# Design review: a helical minibinder for the PTS system enzyme IIBC component from *Clostridium*

Target sequence: MNLIEKDLIFKEDFVSLDQAFKCLSKRFLERGLVKQGYLEALMEREKNYPTGIDLTAVSQEFPNIAIPHTESMYCNVTKVIVIKLERDIVSKDMMNPDKDLNVKYLFMILNKDGGEQSNILAKIMEFATNKENISMLAASDSLDSIYDVVNKLNA

Starting binder sequence: DEFILRIILRDLVPEYKYASPNASLEELKRILSKLEEIKKEKPDLSEEAKELLDEAMDRVREAIRRQ

Predicted complex (target, then binder):
Amino acid sequence: MNLIEKDLIFKEDFVSLDQAFKCLSKRFLERGLVKQGYLEALMEREKNYPTGIDLTAVSQEFPNIAIPHTESMYCNVTKVIVIKLERDIVSKDMMNPDKDLNVKYLFMILNKDGGEQSNILAKIMEFATNKENISMLAASDSLDSIYDVVNKLNA
Amino acid sequence: DEFILRIILRDLVPEYKYASPNASLEELKRILSKLEEIKKEKPDLSEEAKELLDEAMDRVREAIRRQ
């Protein structure tokens, strides 16, 4: 499965999930990755079903992530877009939606077929709960170095 | 690992509530069969994980009924 592409890796200094979604959805639309209505659907789903994941449950030093996604009808491709955030932003915890998490990475899932969601999620979780991967990702400051680490999701 | 399983199970609930017509009946039945297999094969799951598993199965059953 070819989930990760080099031009879908970003380093950003967003101040909120809302800002991130608005900015990234415009880029995705301009690149033909998503259909009209994607932003509104993405925001609505995150509001009702937050995607923040508390990885400190695995190890206290692990950074938290979010996996924002919406319905397959809005997607033209099956890809994972990875954003390393310069500053953590607040996301609600998927497992405890009243709880705020400070997240360092967004793994945004576009999934045009719908049937691969649990497989894609399993790959992301196996990647993000591996200590070596987290160490290398934390040390990666350029887009090329971030890509080299997250390209493991293509394996 | 129970942590990863819990995340996957939690994500399944909204996935099938918002599923497009592209989620085929056959695919939904395969997912339900897999969830039932997990319940049978892992009787020592935490109470929280068992509740998530039951909720996920209920949502997939509901999606099947709507087909």

Every structure and every outcome described here was computed by a model, and nothing has yet been tested at the bench.

## I4L + R6F

The first candidate joined I4L to R6F, both on the binder's first helix, and it was predicted to bind far worse than the starting design, which stayed the running best. I4 had packed against target M125 and E126, and R6 against M95. The model gave no reliable placement for the new side chains, so the contacts cannot explain the drop, nor can the pair be separated.

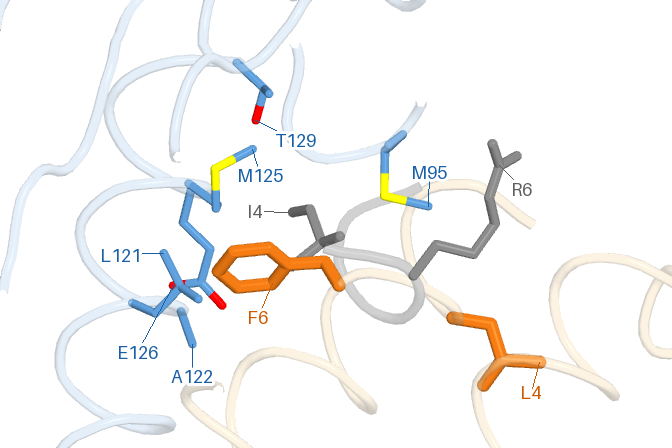
Close-up of I4L and R6F, modelled on the earlier design's pose, with old side chains gray, new ones orange and target residues including M95, M125 and E126 blue. In every panel, a dashed line is a polar contact in that particular model; some don't hold up in repeat predictions, and the text doesn't count them.

## I8L + E27A

This candidate combined I8L on helix 1 with E27A on helix 2, and its predicted affinity was essentially unchanged. The running best stood. I8 had rested on target S118, L121 and A122; L8 kept the last two. E27 had only grazed G115, and A27 made no lasting contact. Leucine is about as greasy as isoleucine, which probably explains why little shifted.

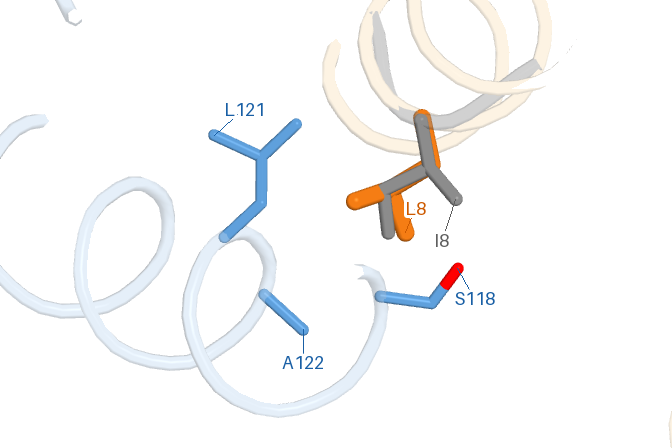
Close-up of I8L beside target residues S118, L121 and A122.

## I8Q + L52N

Here I8Q was paired with L52N on helix 3, and the calculation strongly disfavored the result, so neither mutation was kept. I8 had the same contacts with target S118, L121 and A122 as before, while L52 lay at the margin near M95. No trustworthy pose emerged for the variant. A likely factor is that both changes put polar groups where the binder had greasy ones, though their shares are unknown.

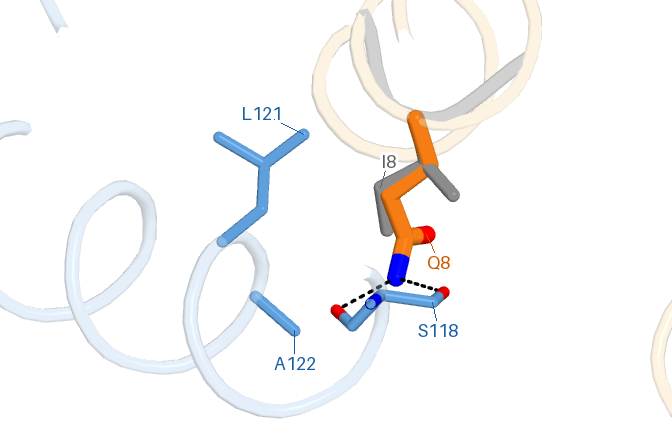
Close-up of I8Q beside target residues S118, L121 and A122.

## P14L

P14L, a single mutation near the end of helix 1, far outperformed the starting design in silico and became the running best. Both P14 and L14 packed on target Y49, so that contact does not explain the gain. Nearby, binder D11 picked up M94, Y18 picked up R45 and A19 picked up E71, while I4 lost E126 and I7 lost M94. Proline fits poorly inside a helix, so relief of that strain may be the cause.

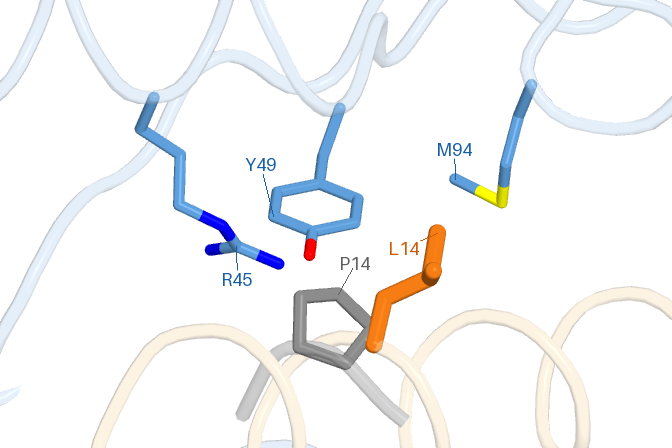
Close-up of P14L with target residues R45, Y49 and M94.

## F3W + Y18F

With F3W and Y18F together, both on helix 1, predicted binding was weaker, and the running best was retained. W3 kept F3's contacts with target I53, A57, V58 and M125 but lost L55. Y18 had hydrogen-bonded to the backbone of A41 and packed on R45, Y49 and E71; F18 kept only Y49. Phenylalanine has no hydroxyl to hydrogen-bond with, which may account for part of the loss, but the two mutations were not tested apart.

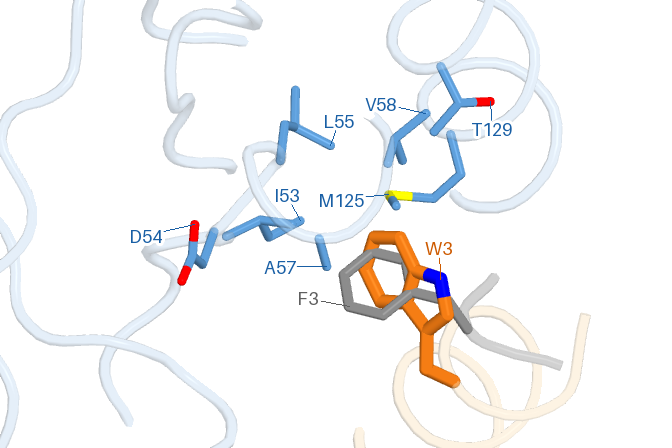
Close-up of F3W among target residues I53, L55, A57, V58 and M125.

## R6M + D11V

R6M and D11V, again on helix 1, made a candidate that ranked far below the running best and was dropped. Residue 6 grazed target M95 before and after. D11 had hydrogen-bonded to target H69 and Q117; V11 still packed on M94 and L121 but lost both hydrogen bonds. Valine's side chain cannot form them, a plausible contributor. R10 also lost its hydrogen bond to the backbone of M94.

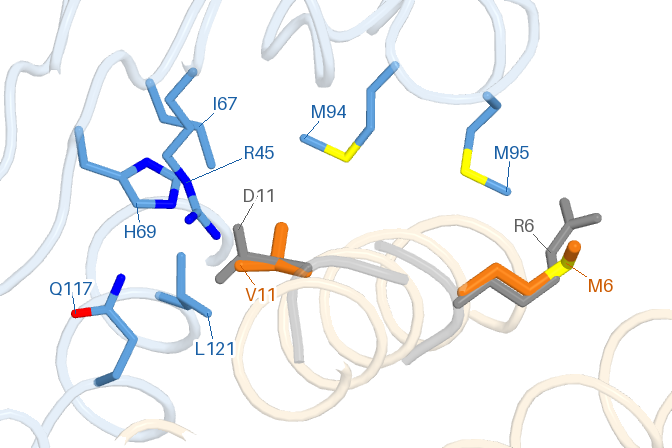
Close-up of R6M and D11V with target residues including H69, M94, M95, Q117 and L121.

## I7T + D11Q + E15Q

Three helix 1 mutations, I7T, D11Q and E15Q, were tried at once, and predicted affinity fell sharply. The running best did not change. I7 had packed on target I53, M95 and M125; D11 had bonded to H69 and Q117; E15 had formed a salt bridge with R45 and a hydrogen bond with H69. The variant's placement was too uncertain to read. Removing two negative charges near R45 may have hurt, but the trio cannot be untangled.

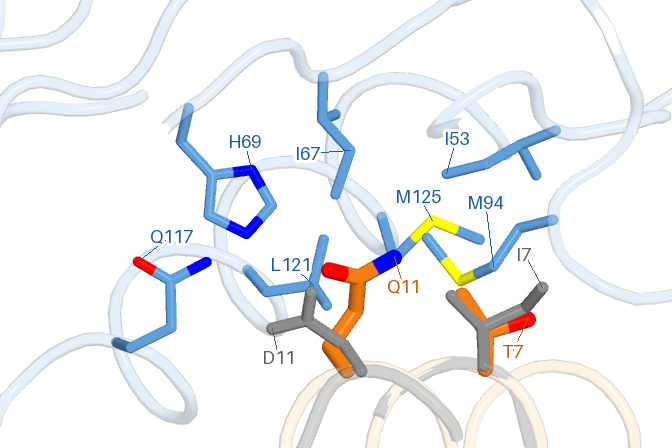
Close-up of I7T and D11Q, modelled on the earlier design's pose, with target residues including I53, H69, Q117 and M125.

## D11H

D11H, tested alone, was predicted to bind worse than the running best and was not carried forward. H11 kept the hydrogen bond to target H69 and the packing on L121. It lost the packing on M94, and the hydrogen bond to Q117 gave way to plain packing. That lost polar contact is a reasonable, if unproven, explanation.

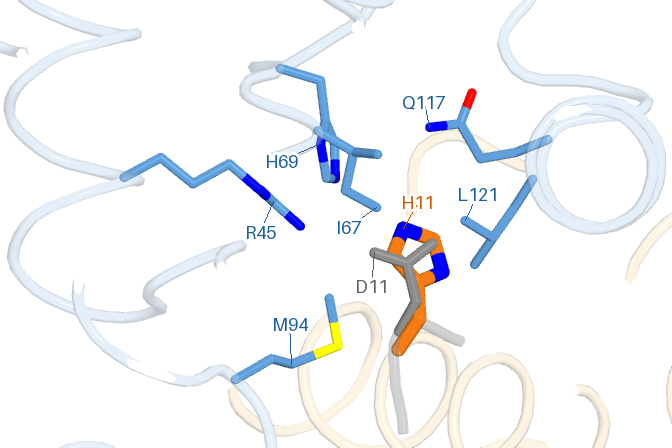
Close-up of D11H with target residues including R45, H69, M94, Q117 and L121.

## K34S

K34S, on helix 2, left the predicted affinity about where it was, and the running best kept its lysine. Neither K34 nor S34 held any steady contact with the target, which fits the flat result.

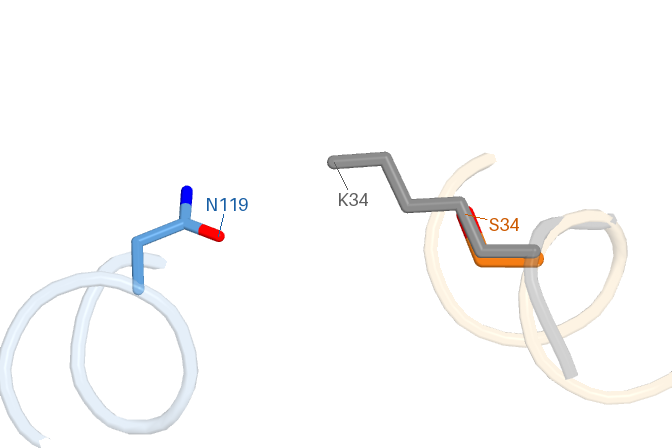
Close-up of K34S near target residue N119.

## R10H + E15I

The pairing of R10H with E15I on helix 1 badly underperformed in silico and was set aside. R10 had hydrogen-bonded to the backbone of target M94 and packed on M94 and M95, while E15 had held R45 and H69. The new contacts could not be modelled with confidence. Isoleucine has no charge to offer R45, which may be part of the problem; the role of R10H remains open.

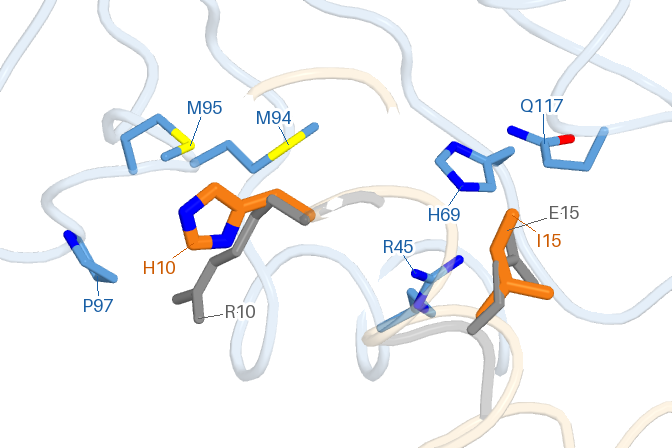
Close-up of R10H and E15I, modelled on the earlier design's pose, with target residues including R45, H69, M94 and M95.

## D11A + L12K + E15Y

D11A, L12K and E15Y altered helix 1 together, and the calculation disfavored them heavily, leaving the running best in place. D11 and E15 had supplied the polar contacts to target H69, Q117 and R45; L12 had only brushed S118. Once more the model was unsure where the variant sat. The loss of both acids is a plausible cause, but L12K could also have contributed.

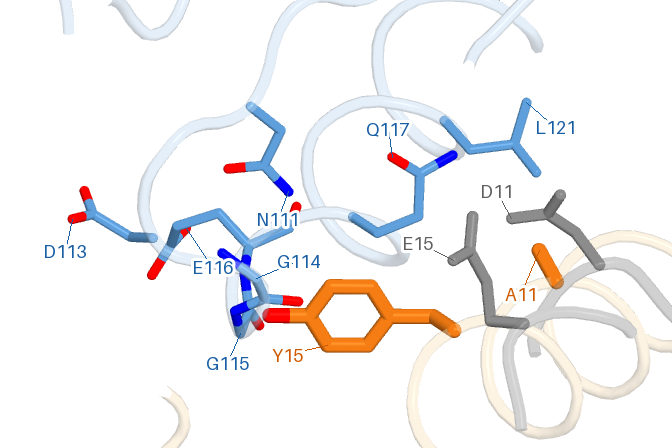
Close-up of D11A and E15Y, modelled on the earlier design's pose, with target residues including G115, E116, Q117 and L121.

## R10F + L14W + E48W

This candidate brought in three aromatic residues, R10F and L14W on helix 1 and E48W on helix 3, and predicted binding was much weaker. None was adopted. R10 had engaged target M94 and M95, L14 had packed on Y49, and E48 had skimmed M95. With no dependable pose, the contacts cannot show which mutation did the damage. One certain loss is R10's charged group, which had bonded to the backbone of M94.

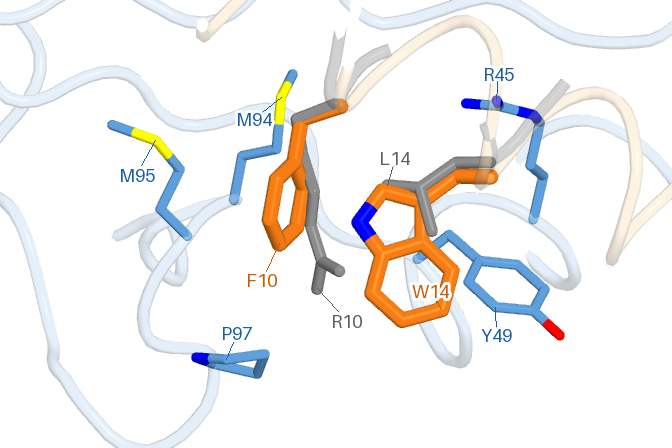
Close-up of R10F and L14W with target residues including Y49, M94 and M95.

## L14N + K17R

L14N and K17R, on helix 1, together outperformed the running best in silico and replaced it. Both new side chains still packed on target Y49, as their predecessors had. Elsewhere, binder I8 gained S118 and R30 gained a hydrogen bond to the backbone of G115, while R10 lost its bond to the backbone of M94. These shifts do not clearly explain the gain, and credit cannot be divided between the two.

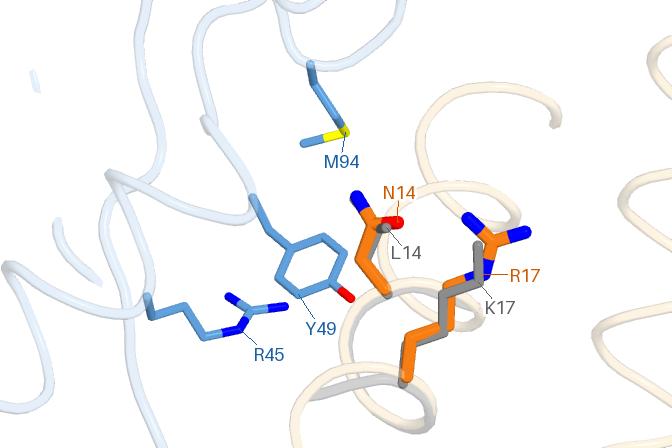
Close-up of L14N and K17R with target residues R45, Y49 and M94.

## N14H + E27L + R30Y

N14H on helix 1 was combined with E27L and R30Y on helix 2, and predicted affinity dropped steeply, so the running best held. H14 still packed on target Y49. L27 packed on G115, where E27 had sat near the like-charged E116. R30 had hydrogen-bonded to the backbone of G115 and formed a salt bridge with E116; Y30 made no steady contact. Tyrosine cannot replace that positive charge, a likely but not isolated cause.

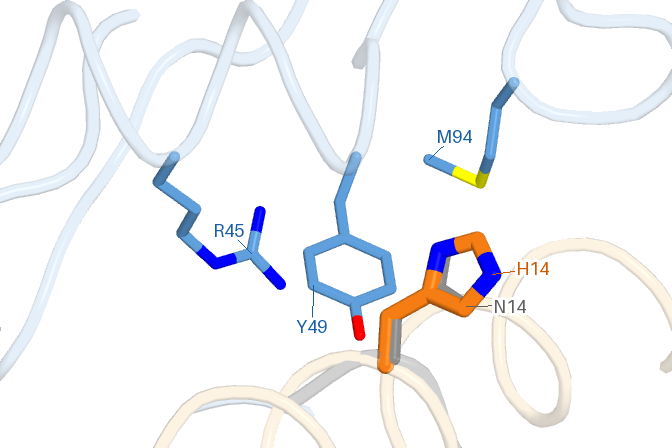
Close-up of N14H with target residues R45, Y49 and M94.

## D11H + E15D + K34E

D11H returned here alongside E15D and K34E, and the candidate ranked level with the running best, which was kept. This time H11 held hydrogen bonds to both target H69 and Q117. D15 formed a salt bridge with R45 and a hydrogen bond with H69, where E15 had packed on Q117. Against that, R30 lost its bond to the backbone of G115 and I8 lost S118. Gains and losses may have cancelled.

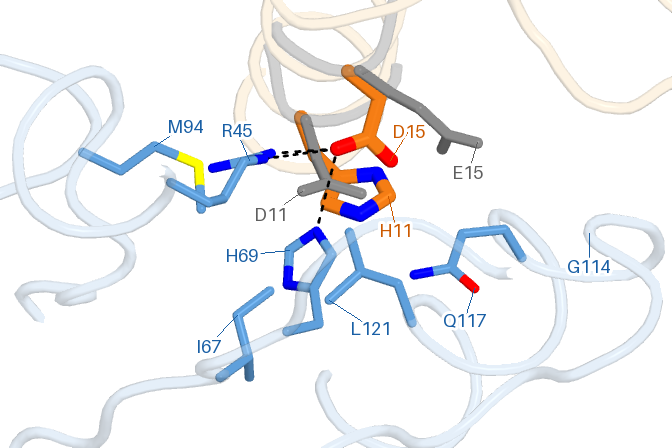
Close-up of D11H and E15D with target residues including R45, H69, Q117 and L121.

## F3Y + R6A + N22K

F3Y and R6A on helix 1 joined N22K in the following loop, and the trio was predicted to bind far worse; the running best remained. Y3 hydrogen-bonded to the backbone of target D54 but kept only A57 and V58 of F3's greasy contacts. K22 exchanged a hydrogen bond with S72 for a salt bridge with E71. Tyrosine's polar hydroxyl may suit this greasy patch poorly, though the other mutations could share the blame.

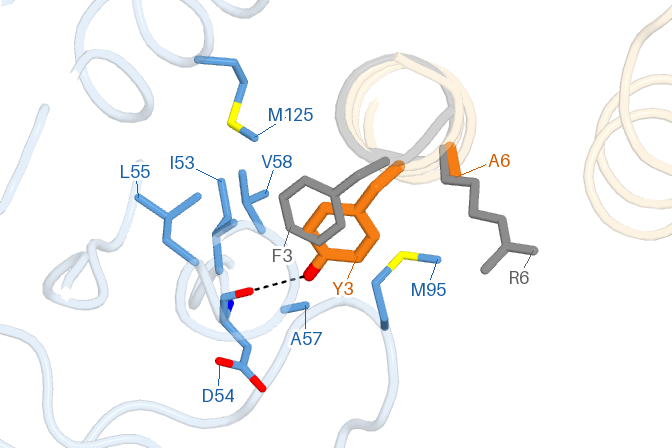
Close-up of F3Y and R6A with target residues including D54, L55, A57, V58 and M125.

## E15D + K34E + D58E

E15D and K34E came back, now with D58E on helix 3 and the original D11, and the calculation favored this candidate over the running best, which it replaced. D15 again paired with target R45 and hydrogen-bonded to H69. Neither E34 nor residue 58 made steady contact. The new polar contacts at position 15 are the most visible reason, but E15D was never tested alone.

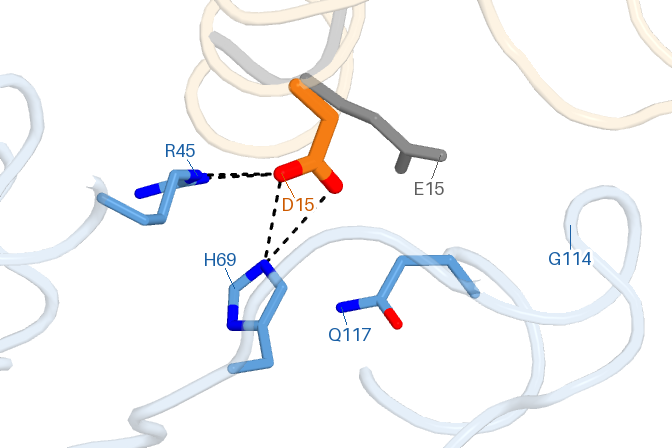
Close-up of E15D with target residues R45, H69, G114 and Q117.

## R6F

R6F, this time by itself, sent predicted affinity far down, and R6 stayed. Both side chains only skimmed target M95, and some contacts even appeared elsewhere. Others vanished, including D11's hydrogen bond to Q117 and N22's to S72. Those losses may matter, but the contacts do not fully explain so large a drop.

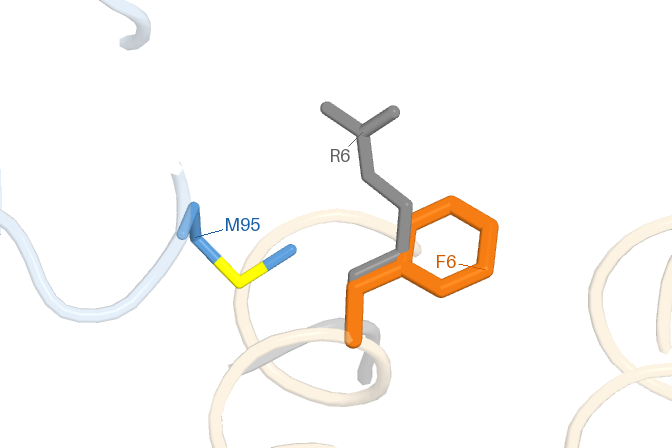
Close-up of R6F beside target residue M95.

## The overall best

The E15D + K34E + D58E candidate finished as the overall best, predicted to bind far better than the starting design. It also carries N14 and R17.

Final binder sequence: DEFILRIILRDLVNDYRYASPNASLEELKRILSELEEIKKEKPDLSEEAKELLDEAMERVREAIRRQ

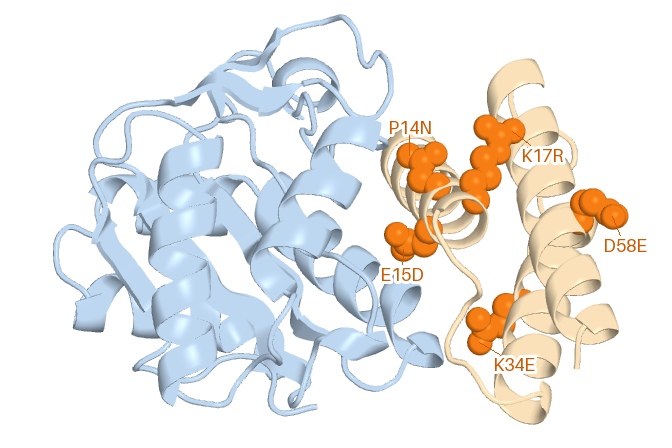
The whole final complex, with the target pale blue, the binder pale orange and the side chains that differ from the start shown as orange spheres.

## What this target wants from a binder

The predictions favor a first helix with a greasy face and an acidic patch. F3, I4, I7 and I8 form the greasy face, against target residues such as I53, L55, A57, V58, L121 and M125. Position 3 is best left as phenylalanine, since candidates with tryptophan or tyrosine there both lost, though never alone. Position 8 tolerated leucine; glutamine appeared only in a failing pair.

Positions 11 and 15 call for acids facing target R45, H69 and Q117. Histidine at 11 was worse alone and neutral in company, so aspartate is the safer choice. At 15, aspartate appeared in a neutral and a winning candidate, while every uncharged replacement sat in a losing one.

Position 14 should not be proline. Leucine was a large gain alone, and asparagine did better still alongside K17R. R6 should not become phenylalanine, even though its contact is slight. R10 and R30 are worth keeping for their contacts with M94, M95 and G115, although their replacements were tested only in combinations. Position 34 seems free to vary. E27, close to the like-charged E116, remains a possible weak spot, but no trial has settled it.